User: The target is nucleoside deoxyribosyltransferase from Demosthenesvirus.

Target sequence: MNIYLAGPMSGIENYNIPEFDRYSKALRDRGYEVHSPADLTRKIHEENPEHIGRLEWHEYLRNDLRNGLLLCERIALMPGWTKSRGARLELHVAHHLKFKVYRIHEDTKLERAYTWGSQVPE

Starting minibinder: LLEELLKLDEEARRRVLQIIERIDSAALRAAPEPERGRDFQRAADLFFDFADAWFSGASREVLRAKFAAFEREAEEYDRKHGSRTFERILQ

Modelled complex:
């Protein structure tokens, strides 16, 4: 089960990577194949160390979409996602692609966002 | 509008997301004066607070209160700046 992790990164200490990693671990322990912007960013930097600090926001976004969101059928909304333009944009894409939408809570509980209408839980 | 969003169905979801998109699109337009930009963002953030509660399954009472707070700021923005910005966002 491929799931994309969406939440705030820019403007937060360490780009909020520790929180992405905490949620990713919890979901992987439950058997999800997690696609996280934190992992994707690390991969770019490992493969292209000379690019660290030289890539722009849209370049990271393109990679997150191509190698993350668009490989998934599920999106998990982290706390604070509504304050992140990137996460809001990713949810819009996911919505139009008919993703299953979840919230992941601070205690790492994953809930279907089915209180909003006709989505059927799996 | 609020009563439609409180149905918590696929159309309500589409509408909430549409409003979010319109807010983000409006924010991309010409750079406003700093005060106008702060006023816009204050109203936008109240809708984002409503949206967070909406996607979290908050009670109807919580949703009504958050939407009312948004409406007050959105109406004040349009009145103060002589605009129809939020009126159009909510159409």
């Amino acid at each position: 089960m491929n799931i994309y992790l969406a939440g705030p990164m820019s403007g937060i200490e360490n780009y909020n990577i520790p929180e992405f990693d905490r949620y990713s671990k919890a979901l992987r322990d439950r058997g999800y194949e997690v696609h996280s912007p934190a992992d994707l960013t690390r991969k770019i930097h490992e493969e292209n160390p000379e690019h660290i600090g030289r890539l722009e926001w849209h370049e990271y976004l393109r990679n997150d979409l191509r190698n993350g969101l668009l490989l998934c059928e599920r999106i998990a909304l982290m706390p604070g996602w509504t304050k992140s333009r990137g996460a809001r944009l990713e949810l819009h894409v996911a919505h139009h692609l008919k993703f299953k939408v979840y919230r992941i809570h601070e205690d790492t509980k994953l809930e279907r966002a089915y209180t909003w209408g006709s989505q059927v839980p799996e | 509008l609020l009563e439609e969003l409180l149905k918590l169905d696929e159309e309500a979801r589409r509408r909430v997301l549409q409003i979010i998109e319109r807010i983000d699109s409006a924010a991309l337009r010409a750079a406003p004066e700093p005060e106008r930009g702060r006023d816009f963002q204050r109203a936008a953030d109240l809708f984002f607070d409503f949206a967070d509660a909406w996607f979290s399954g908050a009670s109807r009472e919580v949703l009504r209160a958050k939407f009312a707070a948004f409406e007050r700021e959105a109406e004040e923005y349009d009145r103060k700046h002589g605009s129809r910005t939020f009126e159009r966002i909510l159409q």

All structures and outcomes here are computed predictions about the interface, not measurements.

What does the binder swap D52L, in helix 3, do?

Advisor: D52L is predicted to be strongly deleterious. Binder D52 rests against target T82 and forms a salt bridge with target R103. Leucine cannot pair with that charge, which may be why the variant has no reliable placement on the target. The starting design stays.

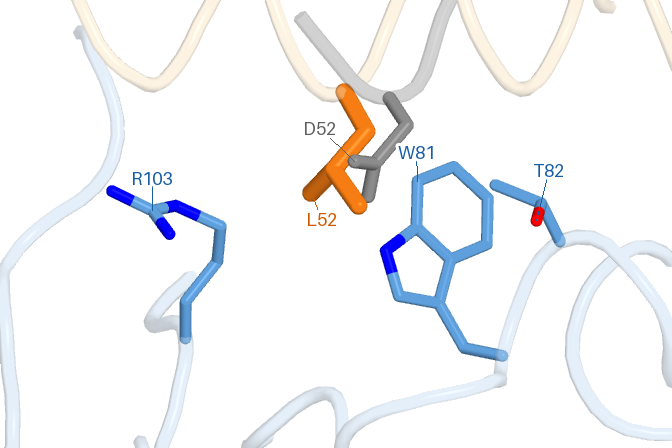
D52L beside target W81, T82 and R103, with the old side chain gray, the new one orange and target residues blue. Only one of the repeated predictions is pictured each time, with dashes for its possible hydrogen bonds; the description keeps to bonds found in a majority of the models.

User: What about L17V, in helix 2?

Advisor: L17V comes out ahead in the prediction and becomes the best design so far. Leucine contacts target L91 and H95; valine keeps both and adds H92. Binder L8, R14 and I20 also gain contacts with target G117, H95 and W81, respectively. The shorter side chain may let the helix settle closer.

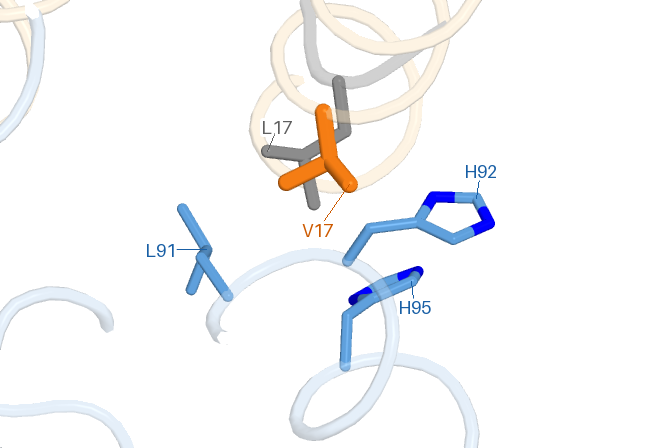
L17V with target L91, H92 and H95.

User: With V17 in place, how does D52T fare?

Advisor: It underperforms badly in silico and is dropped. The model cannot settle on a binding arrangement. Threonine is polar but uncharged, so polarity alone seems unable to replace aspartate beside target T82 and R103.

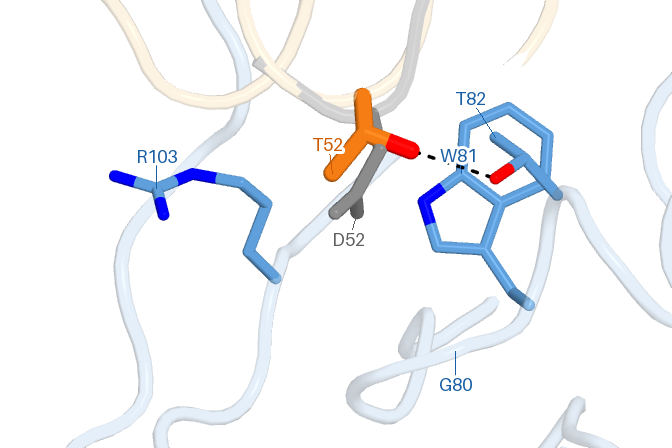
D52T near target G80, W81, T82 and R103.

User: And R14Y, in helix 2?

Advisor: This swap is predicted to be neutral and is not kept. Tyrosine lies against target H95, as arginine does. Binder L8 loses its contact with target G117, and binder R60 its salt bridge with target E122, at no evident net cost.

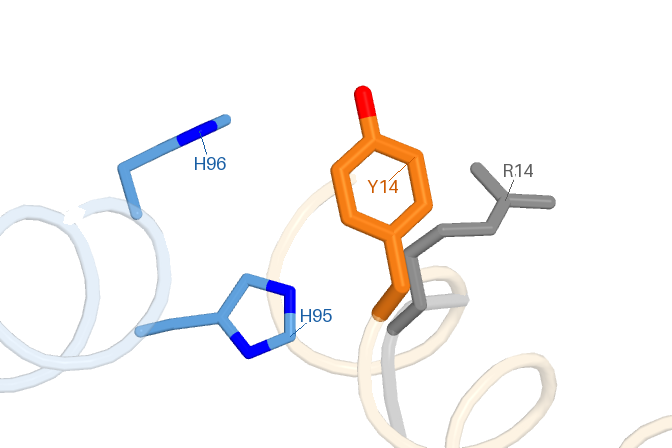
R14Y beside target H95 and H96.

User: The next step is R13S/D24R, both in helix 2. What happens?

Advisor: The pair comes out far behind in the prediction, with no dependable docking, and is discarded. Binder R13 only grazes target H95, F99, V101 and Y114, whereas binder D24 forms a salt bridge with target R88. Placing arginine opposite arginine is a plausible cause, although neither swap is tested alone.

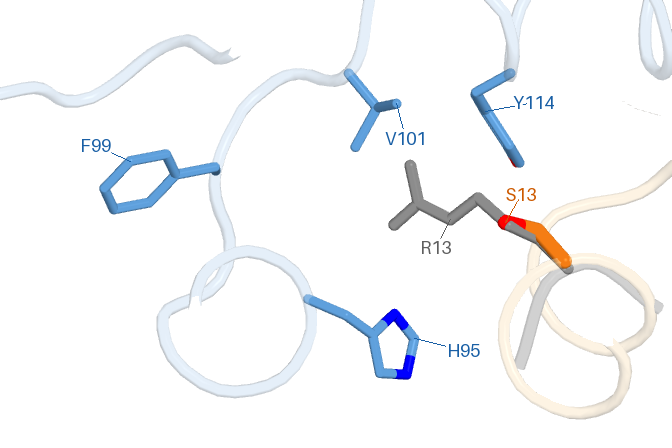
R13S, with the variant laid onto the earlier pose, near target H95, F99, V101 and Y114.

User: How about V17L/R60Y, in helices 2 and 4?

Advisor: This variant is predicted to bind more weakly, so V17 and R60 stay. Restoring leucine gives up target H92 and the contacts that binder L8, R14 and I20 gain with valine. Tyrosine loses the salt bridge to target E122. The earlier L17V result suggests the reversal contributes; the share of R60Y is unclear.

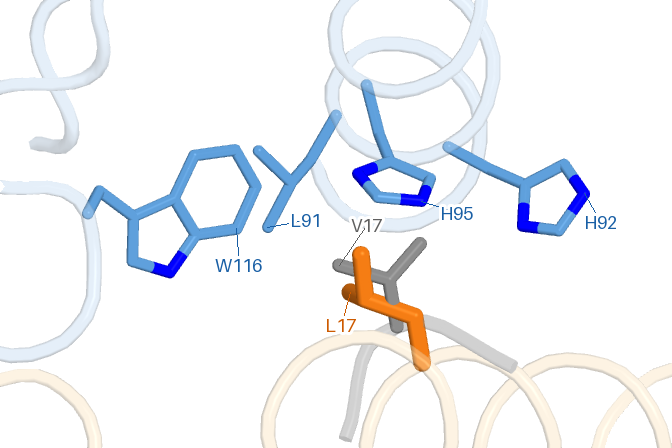
V17L among target L91, H92, H95 and W116.

User: What does D52Q/R60H do?

Advisor: It underperforms by a wide margin in silico and is set aside. Glutamine hydrogen-bonds to target T82 but loses the salt bridge to target R103, and binder S56 loses its hydrogen bond to that arginine too. Binder H60 no longer holds target E122. The other swaps at 52 cast suspicion on D52Q, though this step cannot separate the two.

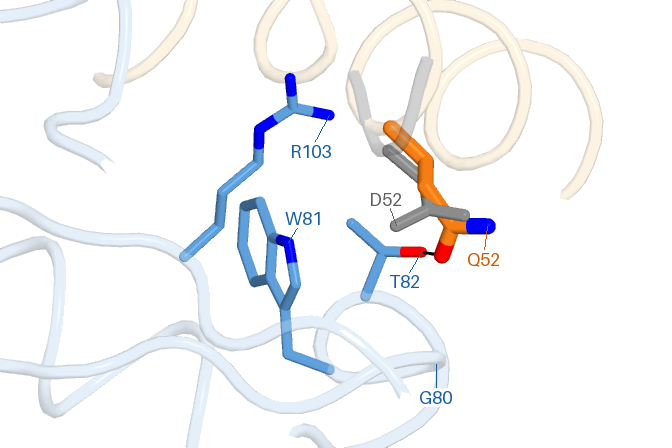
D52Q with target G80, W81, T82 and R103.

User: And A51H, in helix 3?

Advisor: A51H is predicted to be highly deleterious, so alanine stays. It sits at the edge of contact with target W81 and T82, and with histidine no convincing complex emerges. There is probably too little room for a ring.

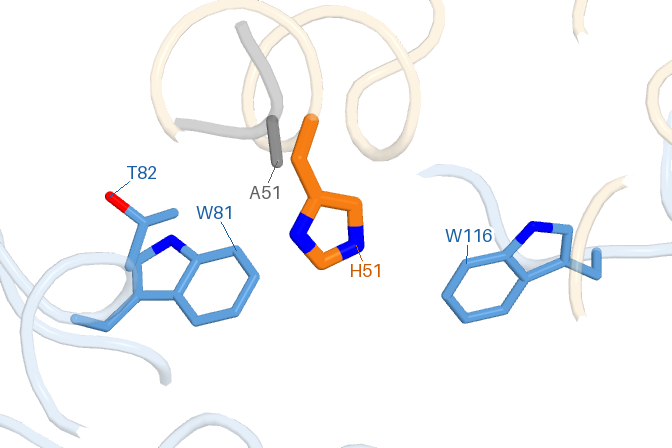
A51H near target W81, T82 and W116.

User: What comes of E10T, in helix 2?

Advisor: It comes out about level in the prediction and is not adopted. Glutamate touches target Y114, while the shorter threonine has no lasting partner. Binder L8 moves from target G117 to W116, and binder R60 releases target E122. None of these contacts appears decisive here.

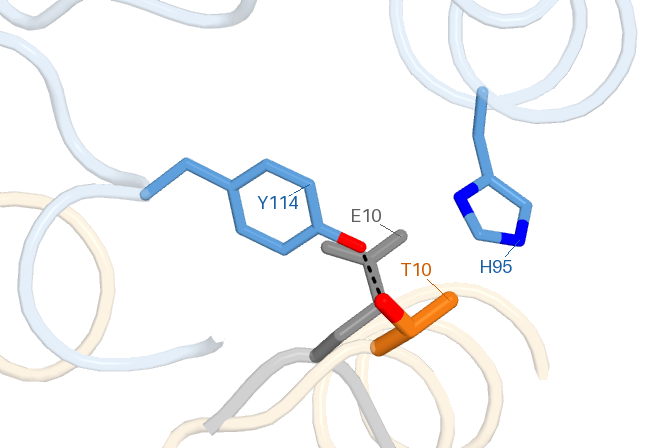
E10T with target H95 and Y114.

User: How does K7R/R13M, in helices 1 and 2, compare?

Advisor: It outperforms the best design so far in silico, and both swaps carry forward. Binder M13 nestles against target V101 and Y114, which arginine only brushes; a flexible, nonpolar chain plausibly suits that hydrophobic patch. Binder K7 skims target G117, and R7 makes no consistent contact. The links from binder L8 and R60 to target G117 and E122 disappear. The contacts point toward R13M, but its effect is not isolated.

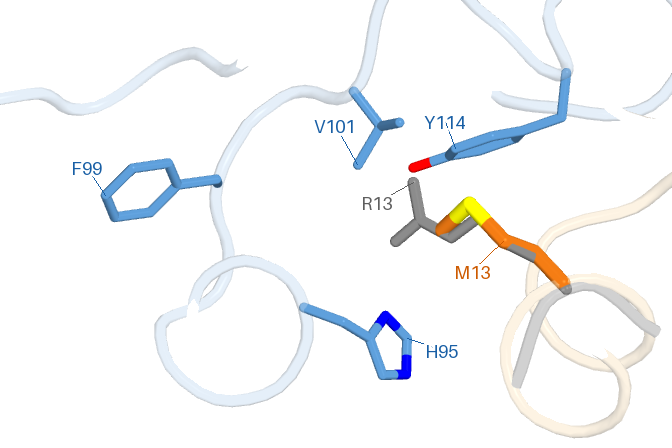
R13M among target H95, F99, V101 and Y114.

User: On that background, what does A51Q do?

Advisor: The prediction puts it far behind, and it is rejected. The binder cannot be placed with any certainty. Flexible glutamine fares like histidine, reinforcing the inference that space beside target W81 and T82 is tight.

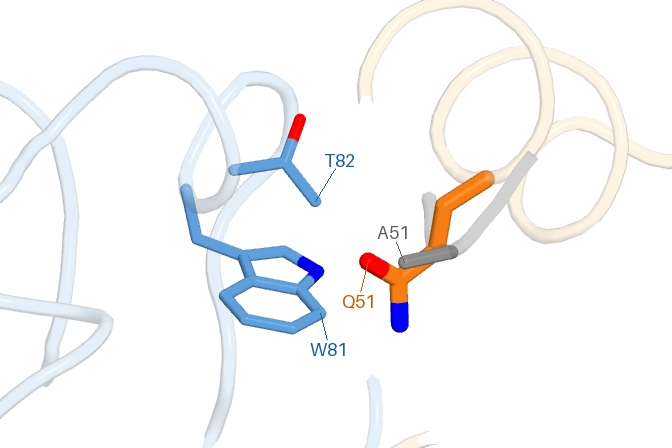
A51Q beside target W81 and T82.

User: What about E21F, in helix 2?

Advisor: E21F is predicted to bind more tightly and becomes the best design so far. Glutamate contacts only target H92, while phenylalanine spans target L91, H92, H95 and P121, a surface of rings and nonpolar groups that likely suits an aromatic side chain.

The binder also shifts. Its I20 and A51 now meet target T82, and its D49 forms a salt bridge with target K83. In exchange, binder M13, R14 and V17 lose target V101, H95 and L91, respectively.

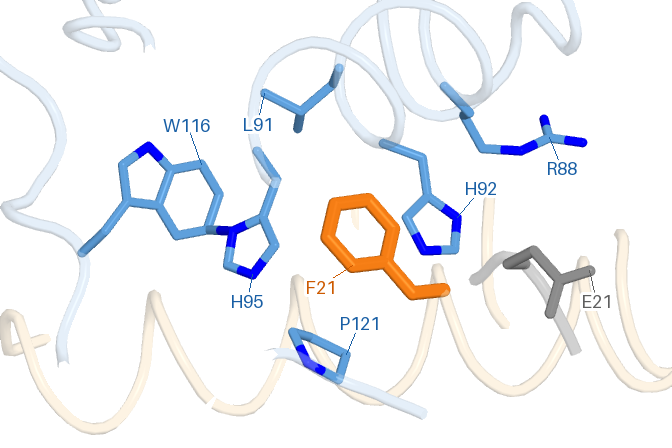
E21F with target R88, L91, H92, H95, W116 and P121.

User: With F21 present, how does D52G fare?

Advisor: It is predicted to be severely deleterious, so D52 stays. In the shifted pose, aspartate has a backbone hydrogen bond with target T82 and leans on target K83; glycine scarcely reaches T82. The binder moves again: its V17 gains target L91, H92 and H95, but its F21 loses L91 and H95, and its I20 loses T82. Aspartate thus seems to matter even without the bridge to target R103. Glycine may also loosen the helix.

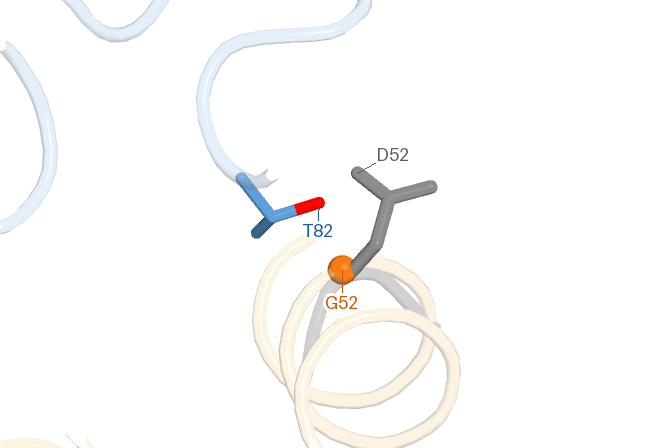
D52G beside target T82, with the old binder laid onto the new pose.

User: And F48D/F55L, both in helix 3?

Advisor: Together they are predicted to bind much more weakly, and neither is kept. Binder F48 lies against target R88 and has a backbone hydrogen bond with target T82; aspartate instead touches T82 and forms a salt bridge with R88. Binder F55 contacts target W81, T82 and R103, whereas leucine meets target W81 and A113. The binder docks differently, and the new salt bridge apparently cannot make up for losing both rings.

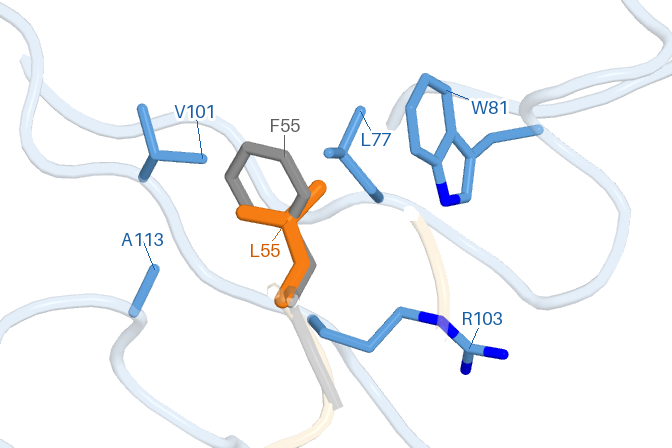
F55L near target L77, W81, V101, R103 and A113, with the old binder laid onto the new pose.

User: What does F48Q do alone?

Advisor: F48Q underperforms in silico, so phenylalanine remains. Glutamine touches target T82 and hydrogen-bonds to target K83, but gives up target R88 and the backbone hydrogen bond with T82. A flat ring probably covers the arginine better.

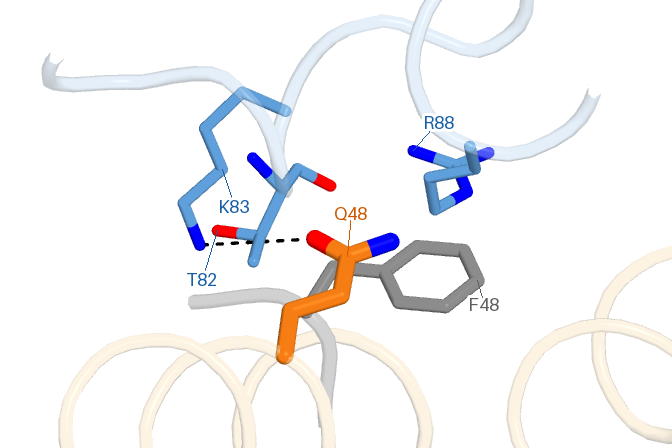
F48Q with target T82, K83 and R88.

User: And F55V?

Advisor: It comes out behind in the prediction and is not retained. Like leucine, valine contacts target W81 and A113 in a different pose, losing target T82 and R103, including the backbone hydrogen bond with R103. Hydrophobicity alone seems insufficient; the ring's reach may help orient the binder.

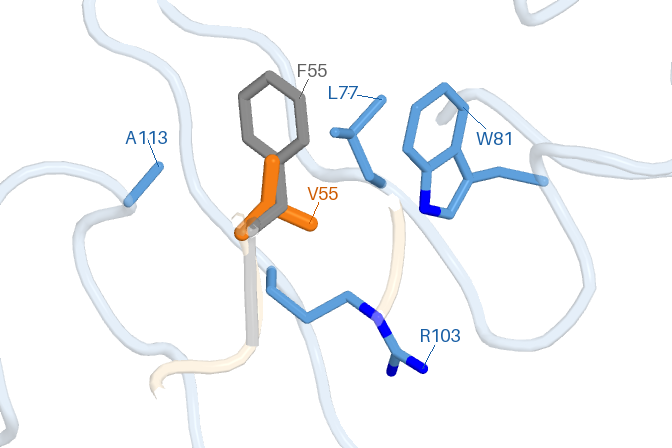
F55V near target L77, W81, R103 and A113, with the old binder laid onto the new pose.

User: Which design is best overall, and what does this target want?

Advisor: The best carries K7R/R13M/L17V/E21F. It comes out far ahead of the start in the prediction, with a confidently modelled interface.

Final sequence: LLEELLRLDEEAMRRVVQIIFRIDSAALRAAPEPERGRDFQRAADLFFDFADAWFSGASREVLRAKFAAFEREAEEYDRKHGSRTFERILQ

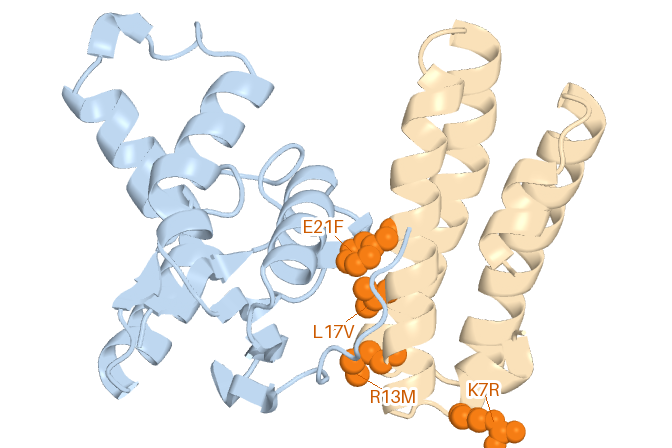
The final complex, with the target pale blue, the binder pale orange and side chains that differ from the start as orange spheres.

On binder helix 2, the predictions favor an aromatic F21 against target L91, H92, H95 and P121, and compact valine over leucine at 17. Nonpolar M13 beside target A113 and Y114 also looks suitable, though it arrives together with R7. Binder I20 contacts target W81, T82 and R88, and acidic D24 and D49 pair with target R88 and K83, but none of these is varied alone.

On helix 3, they favor aspartate at 52 beside target T82 and K83, a small alanine at 51, and phenylalanines at 48, against target R88, and 55, against target W81, T82 and R103. They argue against replacing D52, enlarging A51, trading either ring for a smaller or polar side chain and, less certainly, putting a positive charge opposite target R88.